# Substitutions in a minibinder against a MoaD/ThiS family protein

The target is a MoaD/ThiS family protein from Burkholderiales.

Target sequence: MSLPNDPDDAPTSLSFTVTVNAQARTLPAASTLADLMALIGETSTATAPATATAVNGEFVPISRRAARTLREGDQVTCFQLIVGG

Starting binder: SNSDRITPEEFKRFFEEQLKKNPALKEYETPVKILIKGAEKGEEEAFDFMDLMKEKIEALVKAAEENQ

Here is the predicted structure of the unmutated complex.
Amino acid sequence: MSLPNDPDDAPTSLSFTVTVNAQARTLPAASTLADLMALIGETSTATAPATATAVNGEFVPISRRAARTLREGDQVTCFQLIVGG
Amino acid sequence: SNSDRITPEEFKRFFEEQLKKNPALKEYETPVKILIKGAEKGEEEAFDFMDLMKEKIEALVKAAEENQ
Repeated sequence: MSLPNDPDDAPTSLSFTVTVNAQARTLPAASTLADLMALIGETSTATAPATATAVNGEFVPISRRAARTLREGDQVTCFQLIVGG
Repeated sequence: SNSDRITPEEFKRFFEEQLKKNPALKEYETPVKILIKGAEKGEEEAFDFMDLMKEKIEALVKAAEENQ
């Protein structure tokens, strides 16, 4: 019962899993919300500024996505307010 | 203009009324709740997104009403 978490002693090289609109996605350790946005829709954020995001139901403004570090099990919601472009 | 910025409460009422007119708006329920909470916490960008959402919803509802 007192066993530590042995196998996960590997540091930040590990990946972790979040959900994006209920779909699982694997990210490298220390990934931010901005990193996630680039991974799933890289050019759309630059040309579609009306994409809004939240983590665990909490709104994250575009200006703070790069500072929002994601963690195992985070639930990310992305929604576009303007289609096209 | 910032004479009458919509409040989170007014935006919620607006959305609920529009949802009755256009059930396809149900997919926006979660995004609307998120924006309302952000605006209640003072996030200025949440107000910007509420403005965009309101304009989009108004256009969608008008298009649906004119369709028939």

All structures and binding outcomes here are computed predictions, with no experiment behind them.

## Step 1: L35F/E45R

Computationally, the binder carrying L35F/E45R binds far less favorably than the starting design, which remains the incumbent. Binder L35 rests on target F59 and F79, while binder E45 lies against target F59 and P61 and hydrogen-bonds to the I62 backbone. The variant cannot be placed reliably, so blaming the added bulk or the reversed charge would be a guess.

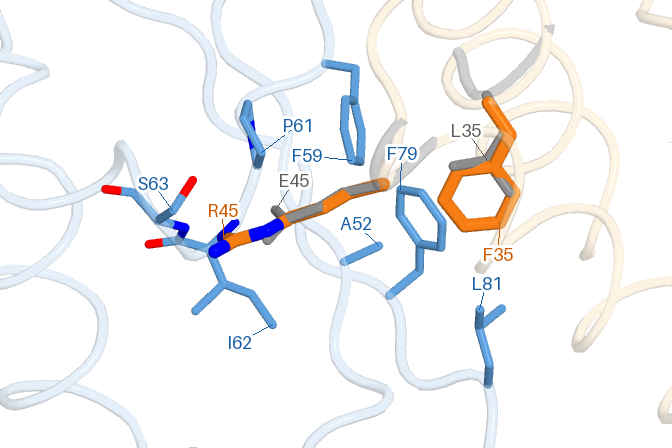
L35F/E45R overlaid on the earlier pose near target F59, I62 and F79, with old side chains gray, new ones orange and target residues blue. Only one of the repeated predictions is pictured each time, with dashes for its possible hydrogen bonds; the text counts only contacts that most of the models share.

## Step 2: F49H/L52I

Modeling suggests that with F49H/L52I the binder roughly retains its affinity, and the incumbent stays. The histidine keeps the phenylalanine's contacts with target F59 and L81 but trades T51 and A52 for P49. Binder I52 still meets target L81, though binder M53 no longer does. Both edited positions appear to tolerate some change.

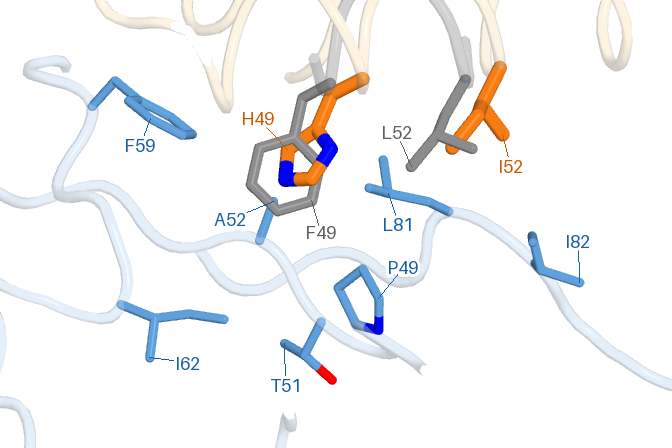
F49H/L52I beside target P49, T51, A52, F59 and L81.

## Step 3: P31A/E45L

With P31A/E45L, the binder's predicted hold on the target loosens sharply, and no trustworthy binding mode emerges. In the incumbent, binder P31 leans on target F79. A leucine side chain at 45 cannot hydrogen-bond to the backbone of target I62, a plausible cost, though P31A may contribute.

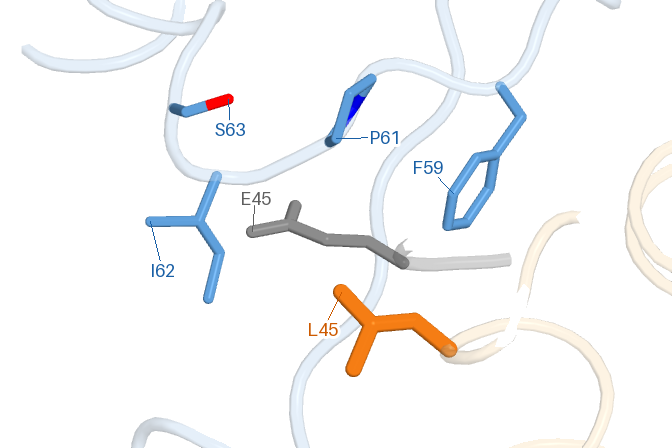
E45L beside target F59, P61, I62 and S63.

## Step 4: L35E/F49W

With L35E/F49W introduced, computed affinity falls steeply, and the binder's placement becomes uncertain. Glutamate would put a charge where leucine covers the rings of target F59 and F79, and tryptophan might crowd target A52 and L81. Either could be responsible.

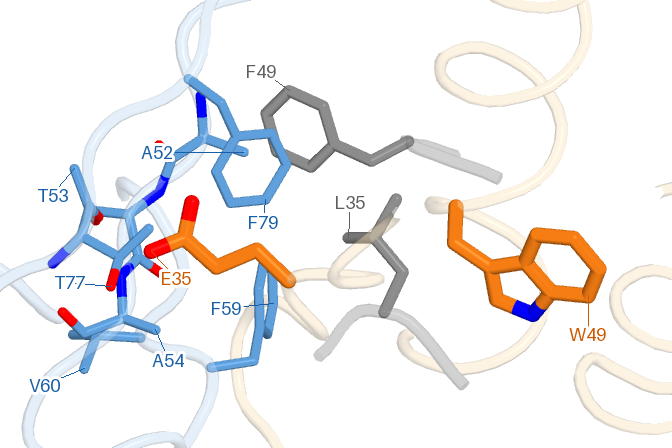
L35E/F49W overlaid on the earlier pose near target A52, F59 and F79.

## Step 5: I34V/L35F

Engineered into the incumbent, I34V/L35F loosens predicted binding. Binder I34 spans target A54, G57, F59, T77 and F79, and the shorter valine gives up G57 and T77. Binder F35 adds target A52 and L81, while binder T30 replaces M53 against target F79. The larger ring seems to rearrange the packing without improving it.

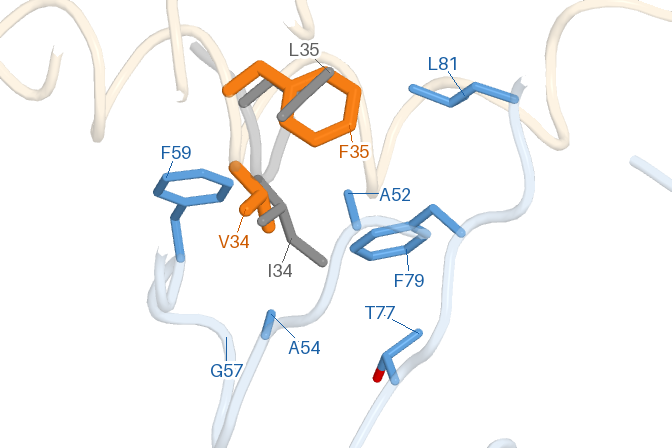
I34V/L35F among target A54, G57, F59, T77 and F79.

## Step 6: E45W/K56Y

The binder carrying E45W/K56Y is computed to bind much less favorably than the incumbent. Binder K56 only grazes target Q80 through V83, whereas E45 has its hydrogen bond to target I62 to lose. That makes E45W the likelier cause, but there is no dependable structure to check.

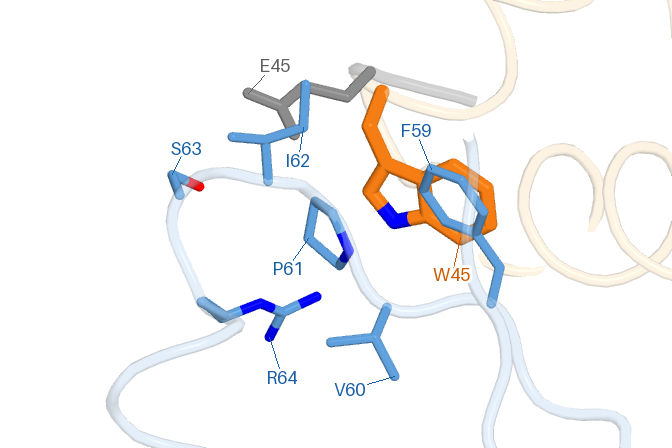
E45W overlaid on the earlier pose near target F59, P61, I62 and R64.

## Step 7: K37R/M53K

Modeling suggests that with K37R/M53K the binder loses affinity. Binder K37 brushes target G57, and binder M53 sits on target F79 and L81; neither replacement keeps a lasting contact. Exchanging methionine for a charged side chain probably costs useful hydrophobic packing.

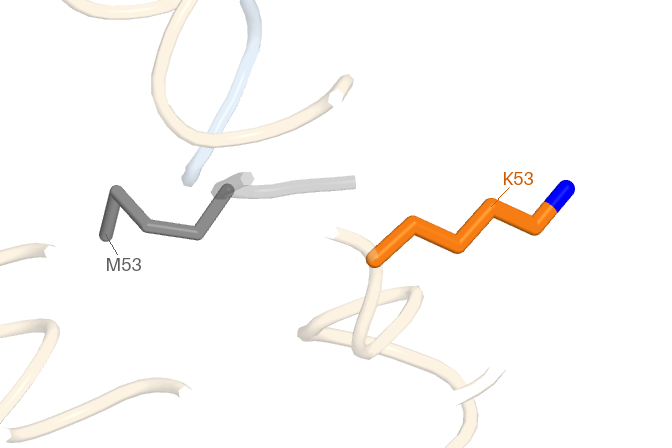
M53K, with the old binder overlaid on the new pose and no target residue near enough to draw.

## Step 8: E45N/F49W

With E45N/F49W, the modeled hold on the target loosens greatly, leaving no credible pose. Asparagine is polar but shorter than glutamate and may not reach the backbone of target I62. F49W also featured in step 4, so it remains a suspect too.

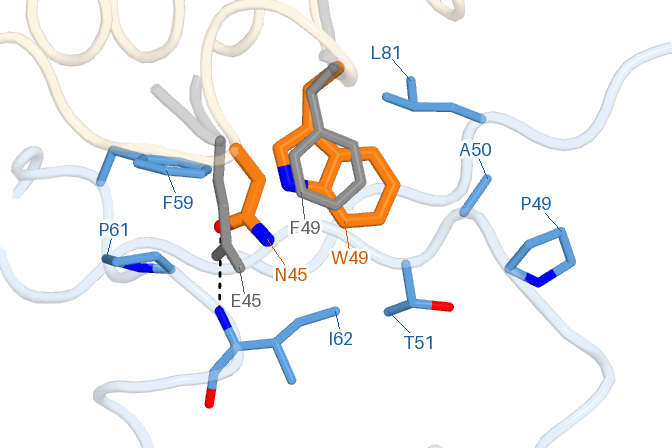
E45N/F49W beside target T51, F59, P61, I62 and L81.

## Step 9: L35I/E45I

With L35I/E45I introduced, predicted affinity drops far below the incumbent's, and the complex is poorly defined. Isoleucine at 35 stays hydrophobic but presents a different shape to target F59 and F79. At 45 it removes the carboxylate altogether, chemically the larger change.

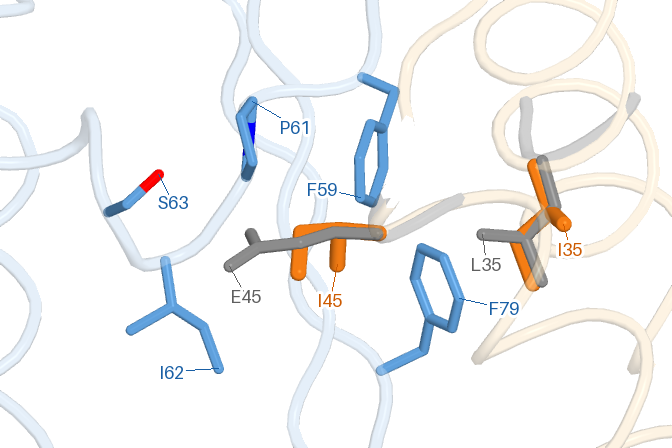
L35I/E45I overlaid on the earlier pose near target F59, I62 and F79.

## Step 10: K41R/E43D

Built into the incumbent, K41R/E43D roughly preserves predicted binding and is not carried forward. Binder position 41 exchanges a salt bridge with target E58 for a hydrogen bond to the target F59 backbone. Binder position 43 still touches target F59 and P61 but loses its salt bridge with R64. Neither ion pair appears essential.

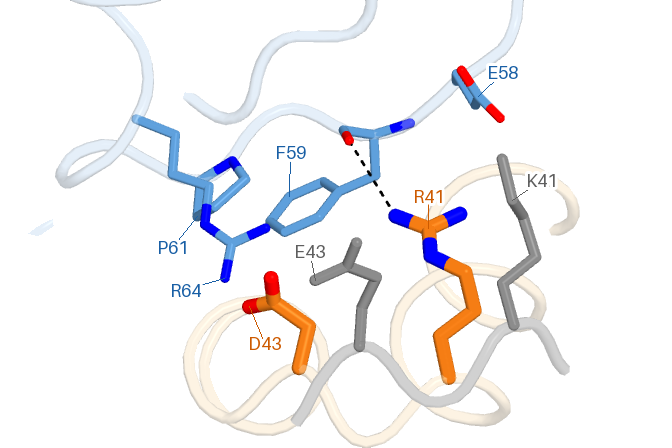
K41R/E43D beside target E58, F59, P61 and R64.

## Step 11: P31N/K54R

Computationally, the binder carrying P31N/K54R binds more favorably and becomes the incumbent. Binder N31 meets target F79 as the proline did, and position 54 has no stable target contact before or after. These contacts do not explain the gain, though removing a proline may relieve strain in the binder's second helix.

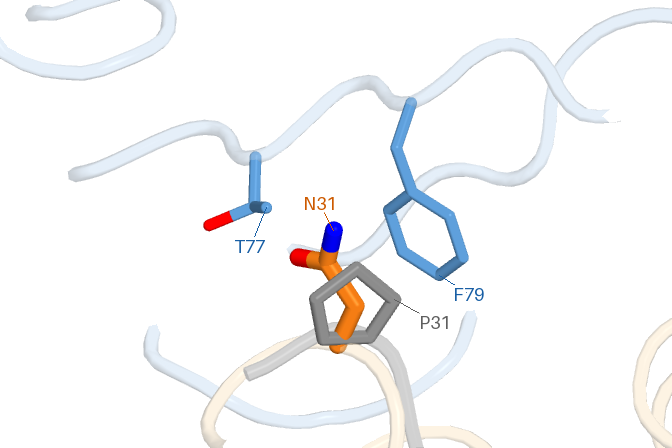
P31N beside target T77 and F79.

## Step 12: K33R/D48H

Modeling suggests that with K33R/D48H the binder gains affinity, and both substitutions are kept. Neither original residue engages the target steadily. Afterward binder R33 still does not, and binder H48 only skims target P49, so direct contacts offer little explanation.

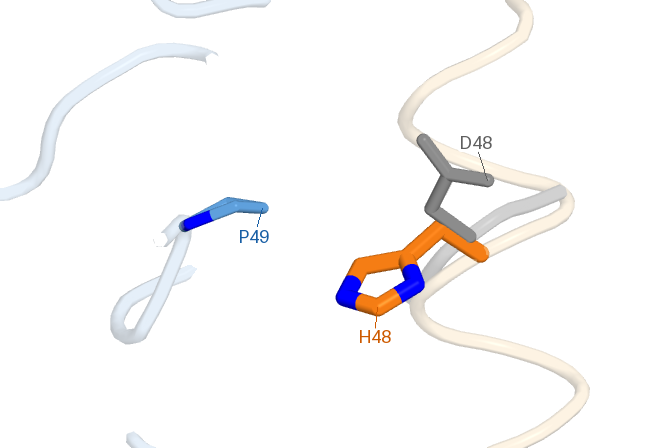
D48H beside target P49.

## Step 13: E43F/F49D

With E43F/F49D, the predicted hold on the target tightens, and this variant takes over as incumbent. In the binder's loop, F43 gives up the salt bridge to target R64 and instead lies against F59, P61 and R64, all good partners for an aromatic ring. Binder F49 had covered target P49 through A52, F59 and L81; aspartate keeps only L81.

Binder M53 also leaves target L81, but binder K56 now hydrogen-bonds to the target Q80 backbone and rests on L81 and I82. The third helix may sit differently, although neither substitution can be credited alone.

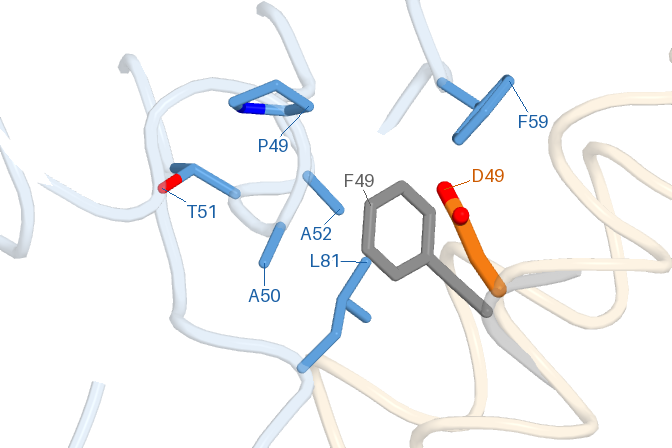
F49D beside target P49, T51, A52, F59 and L81.

## Step 14: I34V/F43Q

With I34V/F43Q introduced, computed affinity falls. Valine again loses target T77, as in step 5. Glutamine keeps target F59 but not the phenylalanine's contacts with P61 and R64. Both substitutions shrink the packed surface, which likely accounts for the decline.

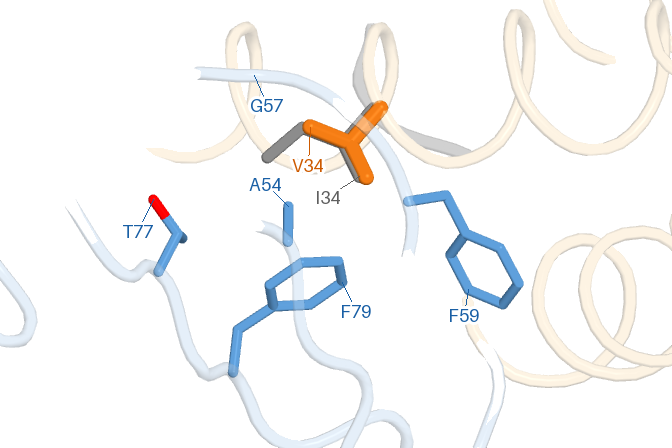
I34V among target A54, F59, T77 and F79.

## Step 15: D49E/L52A

Engineered into the incumbent, D49E/L52A greatly weakens predicted binding. Binder E49 leaves target L81 to hydrogen-bond with T51 and touch A52 and F79, while the new alanine makes no lasting contact. Binder K56 loses target Q80 and L81, and binder I34 loses target T77. The added contacts apparently cannot repay these losses, which center on target L81.

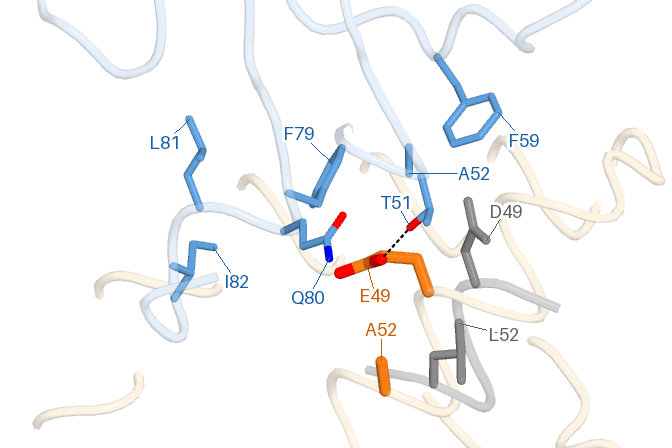
D49E/L52A beside target T51, A52, F79, Q80 and L81.

## Step 16: L35V/E45M

The binder carrying L35V/E45M is computed to bind far less favorably than the incumbent. Valine keeps target F79 but no longer reaches F59. Methionine lacks the hydrogen bond to target I62 and only brushes target A46, P49, F59 and P61. Both changes thin the packing around target F59, which may compound the lost bond.

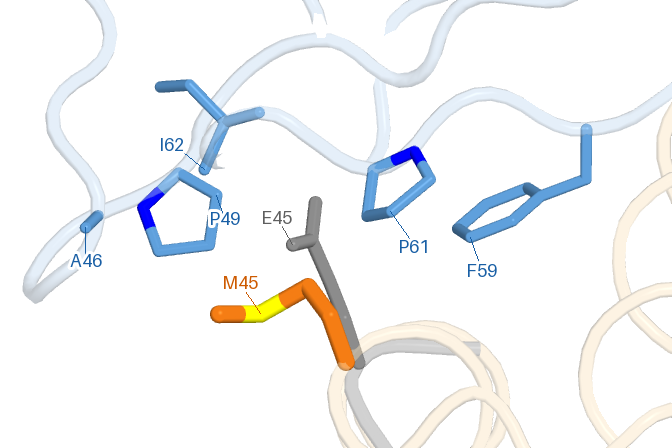
E45M beside target A46, P49, F59, P61 and I62.

## Step 17: F43G/D49L

Modeling suggests that with F43G/D49L the binder loses a great deal of affinity. Glycine abandons target F59, P61 and R64 and may make the loop more flexible. Leucine adds target A50, A52 and F59, while binder M53 replaces K56 on target L81. Extra hydrophobic contact at 49 does not appear to compensate for the missing ring.

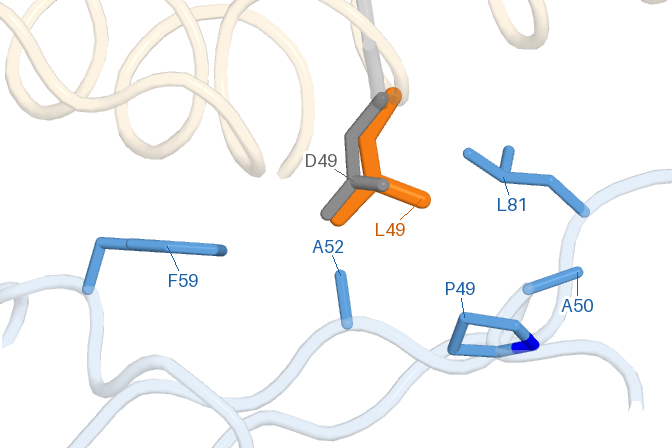
D49L beside target A50, A52, F59 and L81.

## Step 18: A46M/K56W

With A46M/K56W, the predicted hold loosens severely, and no reliable complex results. Binder A46 sits against target F59, where methionine may not fit. Tryptophan may be unable to copy the lysine, which runs along target L81, I82 and V83 and bonds to the Q80 backbone.

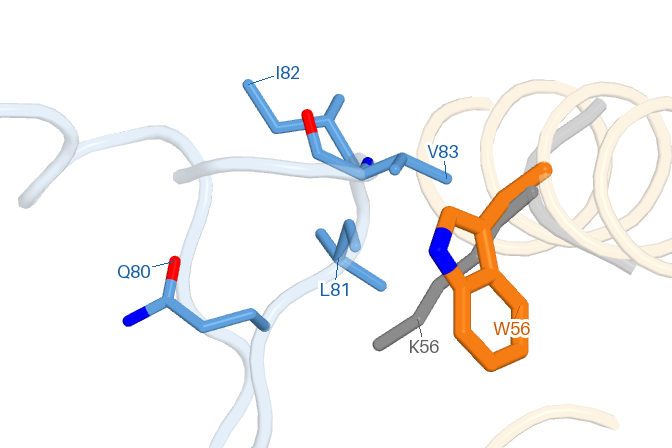
K56W overlaid on the earlier pose near target Q80, L81, I82 and V83.

## The design with P31N/K33R/E43F/D48H/F49D/K54R

The best design overall is the incumbent from step 13, which also carries the substitutions of steps 11 and 12. It is predicted to bind far better than the start, and its interface is modeled with confidence.

Final binder: SNSDRITPEEFKRFFEEQLKKNPALKEYETNVRILIKGAEKGFEEAFHDMDLMREKIEALVKAAEENQ

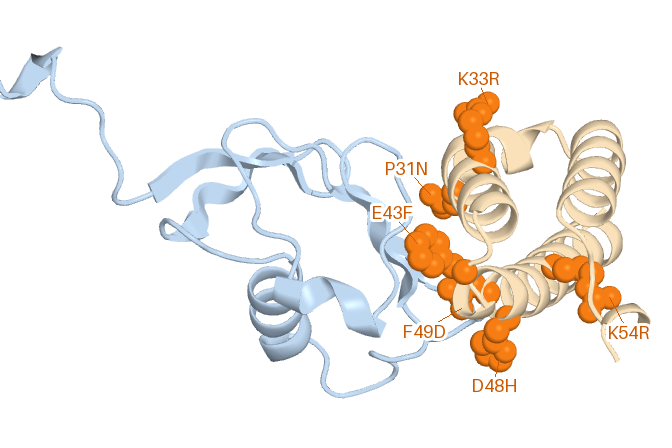
The whole final complex, with the target pale blue, the binder pale orange and side chains that differ from the start as orange spheres.

## What this target wants from a binder

The predictions favor hydrophobic cover over target F59, F79 and L81. On the binder, this means full-sized aliphatic side chains at I34 and L35, a small A46, leucine or isoleucine at 52, and methionine at 53. N31 also meets target F79, and an aromatic ring at binder 43 suits target F59, P61 and R64.

They also favor hydrogen bonds to the target backbone, from binder E45 to target I62 and from binder K56 to target Q80. Every variant that replaces E45 fares far worse, although each carries a second substitution. The salt bridges to target E58 and R64 look dispensable, and binder 49 need not be hydrophobic: aspartate serves there alongside F43.

The predictions disfavor replacing binder E45, trimming 34, 35 or 52, removing the ring at 43, putting charge at 35 or 53, enlarging 46, and placing tryptophan at 49 or a large aromatic at 56. Because the substitutions all come in pairs, each of these single-position preferences is an inference.